The target is a winged helix-turn-helix domain-containing protein from a Bacillota bacterium: MQRILLAGNMSPSSSQPRENAGSRKTIREKVLSYLEYESRRQHSRQIILPCTKKELAEKFGVRRTSLSRELARMRTDGLIDYNARSITLLEPQRPGD

The starting design is an 80-residue minibinder: MKEEELDEVAKEYADRWLPIMDKYAELEEKYGVEDEEVANRFSIAVGDDIEKFKSAKELEKYLENAEKDMKKIIKKLENQ

The predicted pose of the binder on its target:
Amino acid sequence: MQRILLAGNMSPSSSQPRENAGSRKTIREKVLSYLEYESRRQHSRQIILPCTKKELAEKFGVRRTSLSRELARMRTDGLIDYNARSITLLEPQRPGD
Amino acid sequence: MKEEELDEVAKEYADRWLPIMDKYAELEEKYGVEDEEVANRFSIAVGDDIEKFKSAKELEKYLENAEKDMKKIIKKLENQ
């Protein structure tokens, strides 16, 4: 058995579209997976979006209203920040306690 | 900078908009509504496409008016 399952981990900056968006992934999981992938590709926790958030909703196969709501909630939860051109992945400030 | 000021306005309003988004999402799911104008308002409320506004004041006015309209829409859907 030579392989460790890397479910939940993204490959570093290789060709990496998530083919399987499955009905089981939440919008938050889709957003985080996408942002982690882009973070590795761009070598930055501040991701310059190559498309509008409208286009991102289409990519995820979700309603525009649902994506907008989830982004706002993720920011309120301290997971991301954003502005007109970028989304920044924020590091958790909880040391594991 | 204009862009920085627009971003600050959108961030200021986003917390006020989250309860609106939550309530509308419930009604959207319950009644199967799709409303492009609402989707545009949500997008602007999270800082998308805000560059089209000429000033921070114009964006503020848009978000204030849109908030009032969303509350009316929500109330109307709740009374169905």

The site spans a helical stretch of the target from Arg64 to Thr76, the strand from Asp81 to Asn83, and nearby residues including Lys53, Arg63 and Arg85. All structures and binding effects here are computed estimates that still need experimental testing. Replacements are always in the binder, and the working design, initially the starting sequence, changes only when a candidate improves on it.

Problem: Where does Phe42Ile with Ile50Pro stand against the working design in predicted binding?

Solution: Behind it. In helix 2, Phe42 rests against target Thr65 and Ser68, while the smaller isoleucine reaches only Thr65. Proline in the loop gives up Ile50's contact with target Ala84, and salt bridges to target Arg63 and Arg85 disappear. Either replacement could be responsible.

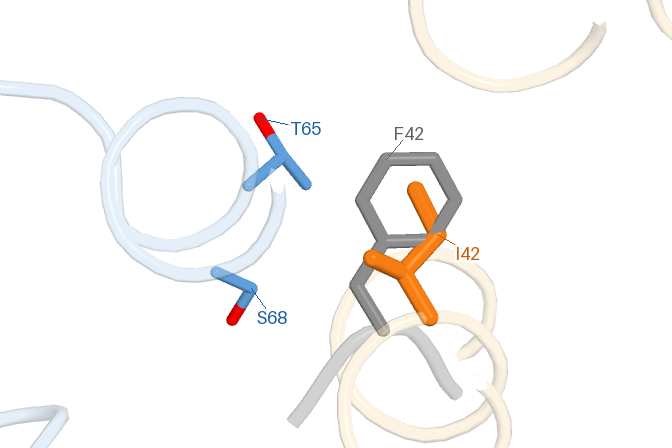
Phe42Ile beside target Thr65 and Ser68, with the old side chain gray, the new one orange and target residues blue. The close-ups each come from a single predicted structure, whose polar contacts are dashed; only those that persist from model to model count as bonds in the text.

Problem: Does Glu34Ala with Glu51Gln lose or gain predicted affinity?

Solution: Neither. Loop position 34 only grazes target Arg63, before and after. Neutral Gln51, also in a loop, loses the salt bridge to target Arg85, which suggests that this pairing is dispensable.

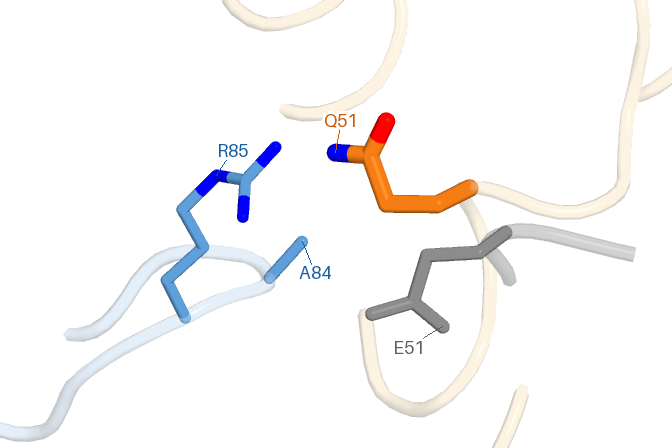
Glu51Gln near target Ala84 and Arg85.

Problem: What do Leu18Ala and Glu51His do to binding?

Solution: They are predicted to weaken it. Leu18 in helix 1 lies against target Ala72, Arg73 and Thr76, which alanine cannot reach. His51 also loses its hold on the target. Since the previous candidate tolerates losing Glu51's bridge, the missing leucine is the likelier cause.

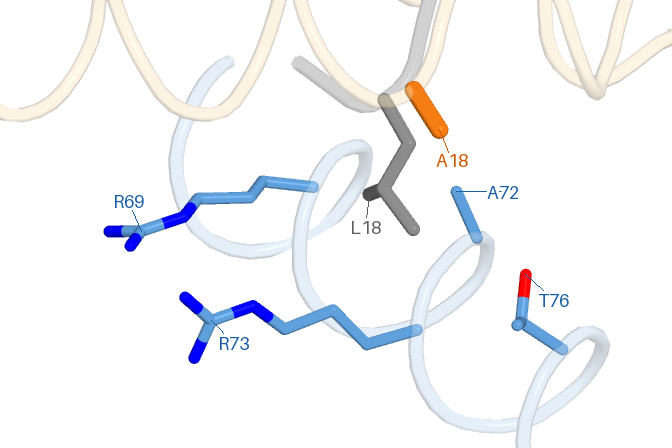
Leu18Ala facing target Arg69, Ala72, Arg73 and Thr76.

Problem: If Met21Ala were made, would you expect a stronger or weaker binder?

Solution: Stronger, in the prediction, and it becomes the working design. Alanine in helix 1 still touches target Arg69, while binder Lys11 gains packing and a hydrogen bond with target Tyr82, and binder Phe42's backbone bonds to target Ser68. Removing a long, flexible side chain may let the helices settle more snugly.

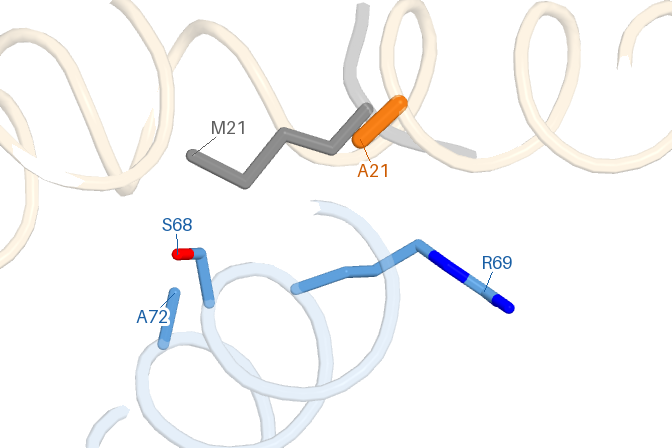
Met21Ala near target Ser68, Arg69 and Ala72.

Problem: Where does Asp15Lys with Ser43Asp stand in modelled binding?

Solution: Behind the working design. Asp43 in helix 2 forms a salt bridge with target Arg64, which serine only brushes. In helix 1, however, Lys15 loses aspartate's bridge to target Arg75 and hydrogen bond to Thr76. Reversing a charge beside an arginine plausibly outweighs the gain.

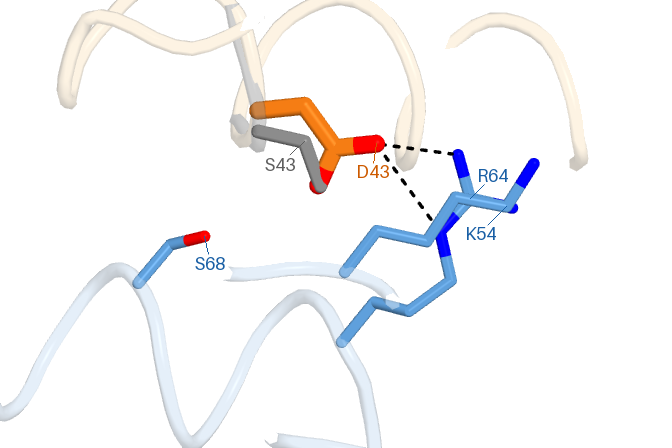
Ser43Asp near target Lys54, Arg64 and Ser68.

Problem: Does Glu34Asp lose or gain affinity?

Solution: It loses a great deal of predicted affinity. The shorter acid keeps its charge and gives up only a glancing touch on target Arg63. Alanine is tolerated at this loop position, so the contacts do not explain the drop.

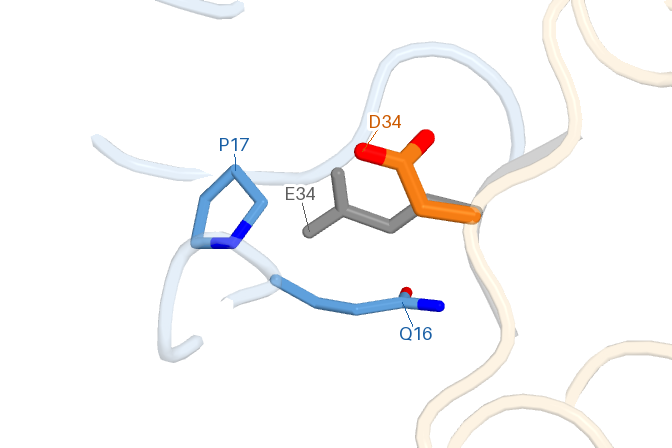
Glu34Asp with target Gln16 and Pro17, the old binder overlaid on the new pose.

Problem: What do Arg41Tyr and Ser43Asp do to binding?

Solution: They strengthen predicted binding, and both enter the working design. Asp43 again bridges to target Arg64, as does binder Glu36, while binder Leu18 and Tyr24 gain contact with target Arg69 and Thr65, respectively. Position 41 in helix 2 has no lasting target contact with either side chain. Both replacements make the binder less positive, which may suit this basic surface, but neither is tested alone.

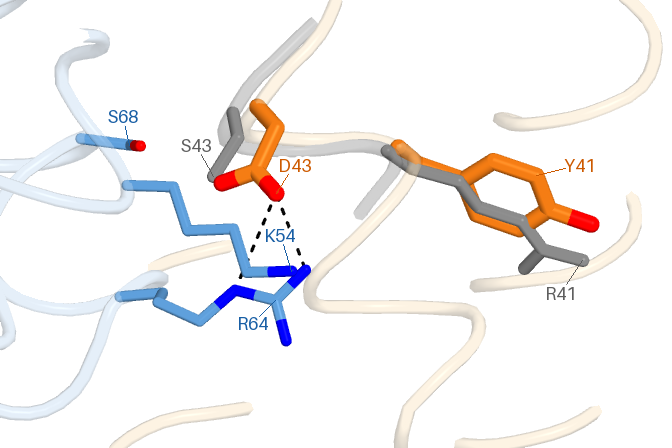
Ser43Asp and Arg41Tyr, with target Lys54, Arg64 and Ser68.

Problem: If Asp7Ile were made, would the binder be stronger or weaker?

Solution: Neither; predicted binding is comparable. Isoleucine in helix 1 keeps the contact with target Asn83 but cannot hydrogen-bond to the backbone of Ala84. That bond appears expendable, perhaps offset by binder Glu3 now touching Ala84.

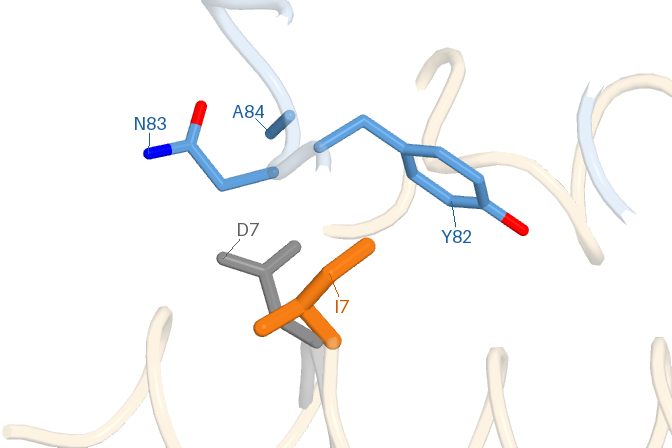
Asp7Ile beside target Tyr82, Asn83 and Ala84.

Problem: Where does Glu29Asp stand against the working design?

Solution: Level with it in modelled binding. This helix 1 position goes from skimming target Arg63 to forming a salt bridge with it. Binder Glu28 already pairs with that arginine, so another acid may add little.

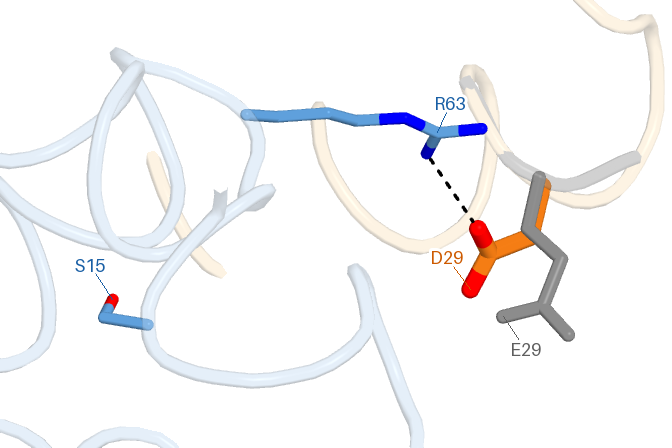
Glu29Asp near target Ser15 and Arg63.

Problem: Does Val33Leu with Ala39Lys lose or gain affinity?

Solution: Neither, by the prediction. Leu33 in the loop loses valine's backbone hydrogen bond to target Arg63. Lys39 in helix 2 still lies against target Arg64, now bringing like charges together. Nearby binder acids may soften the repulsion.

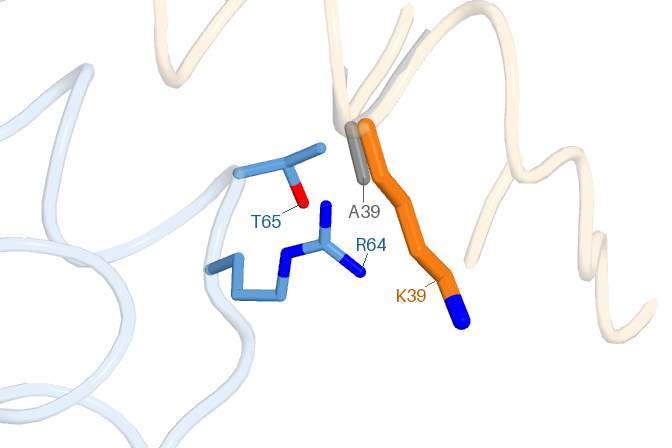
Ala39Lys beside target Arg64 and Thr65.

Problem: What do Ala39Glu and Asp43Glu do to binding?

Solution: They sharply weaken predicted binding. Both helix 2 glutamates form salt bridges with target Arg64, but binder Glu28 loses its hydrogen bond to target Thr65. Longer acids may crowd this spot despite their complementary charge, though their separate effects are unknown.

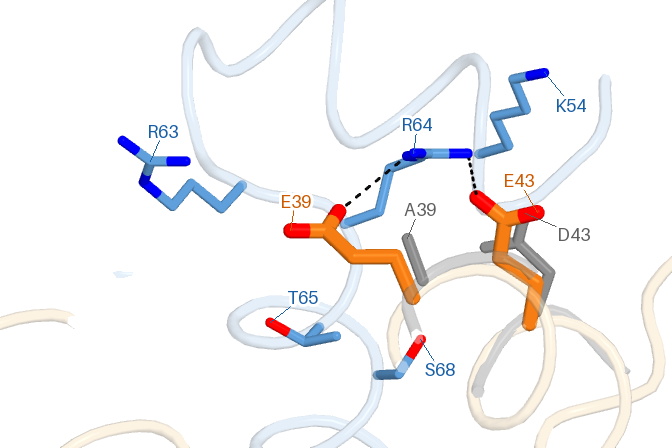
Asp43Glu and Ala39Glu around target Lys54, Arg64 and Thr65.

Problem: If Gly47Tyr were made, would you call the result stronger or weaker?

Solution: Weaker, as modelled. Glycine in the loop hardly reaches target Ala84, whereas tyrosine covers Tyr82, Asn83 and Ala84 and hydrogen-bonds to Arg75. Yet binder Asp7 loses its hold on that stretch, and binder Lys11 loses its bridge to target Asp81. The ring seems to displace helix 1's contacts.

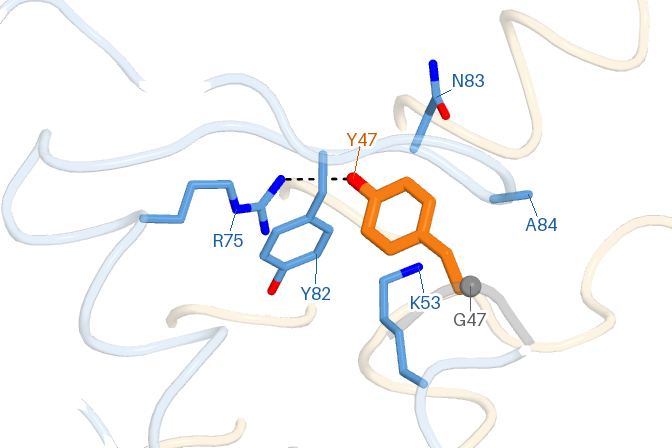
Gly47Tyr among target Arg75, Tyr82, Asn83 and Ala84.

Problem: Where does Val33Phe with Glu34Gln stand in predicted binding?

Solution: Level with the working design. Phe33 keeps the backbone bond to target Arg63 and reaches target Ile4, while Gln34 leans on Arg63. Binder Asp35 and Glu37 pick up target Arg3, but binder Tyr24 leaves target Thr65. These extra contacts around the loop bring no evident net benefit.

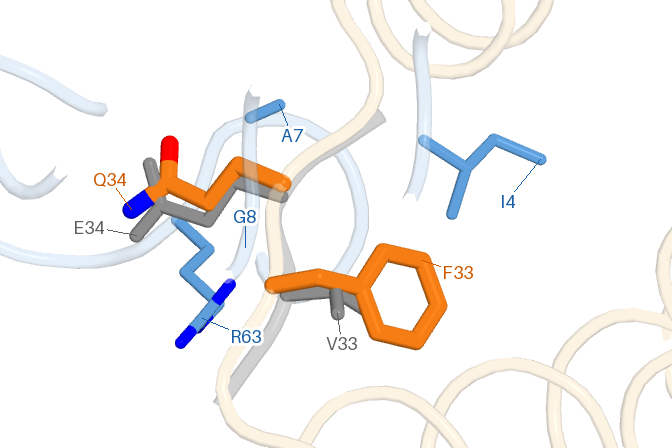
Glu34Gln and Val33Phe with target Ile4, Ala7, Gly8 and Arg63, the old binder overlaid on the new pose.

Problem: Does Glu36Pro with Phe42Lys lose or gain affinity?

Solution: It loses heavily in predicted affinity. Pro36 removes a salt bridge to target Arg64 and could disturb helix 2. Lys42 keeps target Thr65, loses Ser68 and puts a positive charge near Arg69. Either change could be costly, though both candidates lacking Phe42 fall behind.

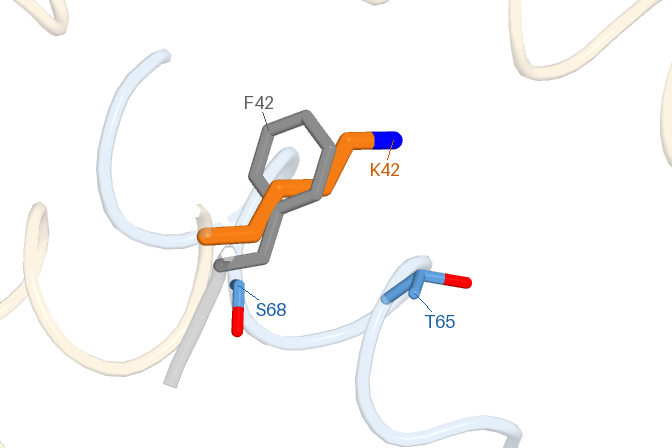
Phe42Lys beside target Thr65 and Ser68.

Problem: What do Lys11Phe and Asp43His do to binding?

Solution: They are predicted to weaken it greatly. Phe11 in helix 1 still sits against target Arg75 and Tyr82, but loses lysine's bridge to Asp81 and hydrogen bond to Tyr82's backbone. His43 trades the bridge to target Arg64 for broader packing and hydrogen bonds to the target backbone. These apparently cannot make up for the lost charge pairs.

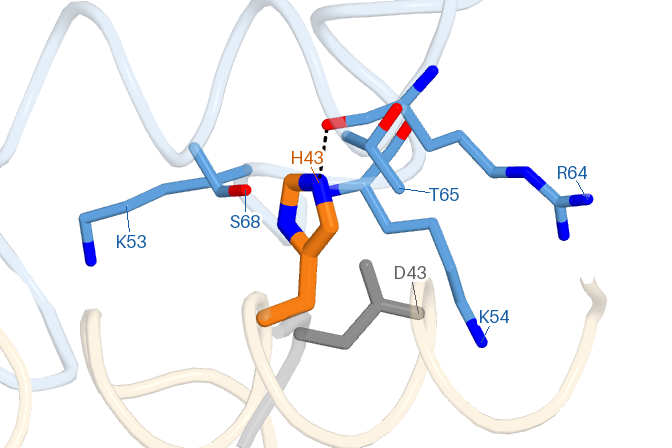
Asp43His among target Lys53, Lys54, Arg64 and Ser68.

Problem: If Asp48Glu were made, would you expect a stronger or weaker binder?

Solution: Weaker, by the prediction. Asp48 in the loop hydrogen-bonds to the backbone of target Lys53 and Lys54. Glutamate gains a salt bridge to Lys53 but loses the Lys54 bond, and binder Val46 loses its bond to Lys53. Aspartate's shorter reach probably fits this backbone better.

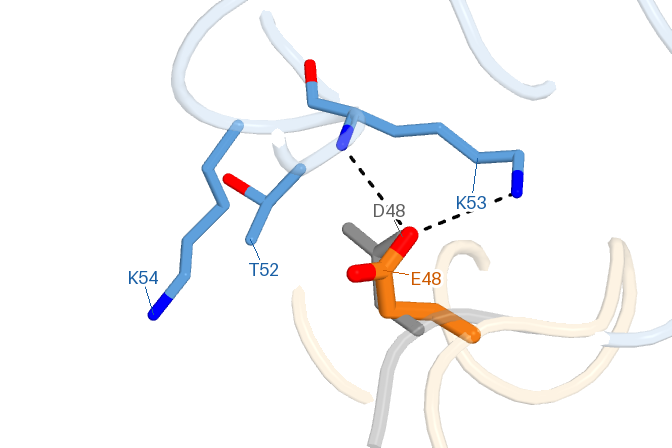
Asp48Glu beside target Thr52, Lys53 and Lys54.

Problem: Where does Asp48Leu stand against the working design?

Solution: Far behind in predicted binding. Leucine touches target Lys53 and Tyr82, but its side chain cannot accept hydrogen bonds. Binder Lys11 also lets go of target Tyr82, and binder Asp15 loses its bridge to target Arg75. Together with the glutamate result, this suggests that Asp48 anchors the loop.

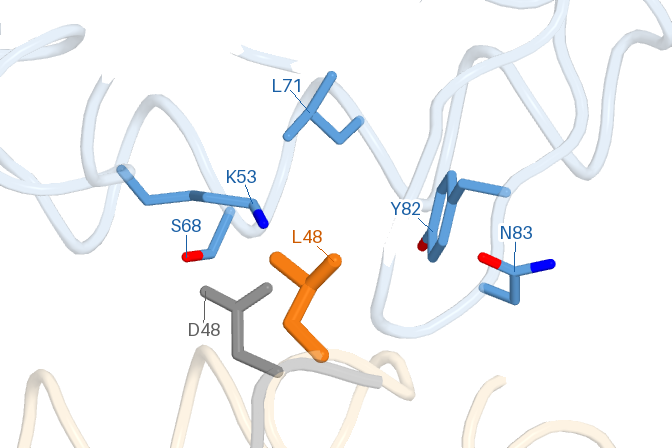
Asp48Leu with target Lys53, Ser68, Leu71 and Tyr82, the old binder overlaid on the new pose.

The best design carries Met21Ala, Arg41Tyr and Ser43Asp, and is predicted to bind far better than the start, with a confidently modelled interface: MKEEELDEVAKEYADRWLPIADKYAELEEKYGVEDEEVANYFDIAVGDDIEKFKSAKELEKYLENAEKDMKKIIKKLENQ

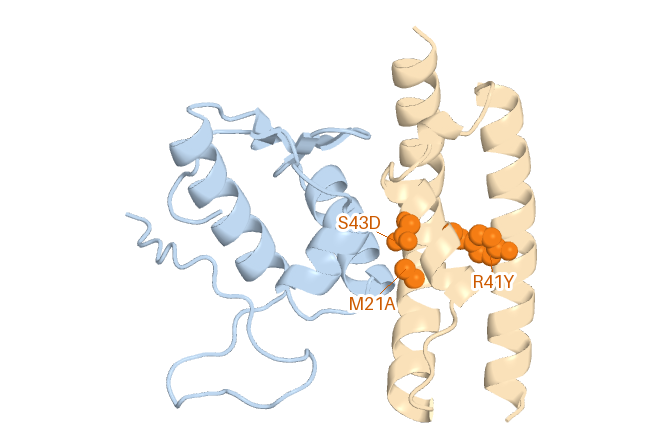
The final complex, with the target pale blue, the binder pale orange and side chains that differ from the start as orange spheres.

The predictions favor a binder that meets this basic target with well-placed acids: Asp15 at target Arg75, Asp22 at Arg69 and Arg73, Glu28 at Arg63, and Glu36 and Asp43 at Arg64. Binder Lys11 supplies the opposite charge for target Asp81. Hydrophobic Leu18 and Phe42 cover the target helix, with a small alanine at binder position 21. The clearest single-position preferences are that alanine, Asp48 against the target backbone at Lys53 and Lys54, and glycine over tyrosine at 47. Support for the others comes from paired replacements or modelled contacts alone.

Binder positions 7, 29, 33 and 51 look more forgiving. The predictions disfavor aspartate at 34, longer or hydrophobic side chains at 48, glutamates at both 39 and 43, and extra bulk that wins new contacts by displacing existing ones.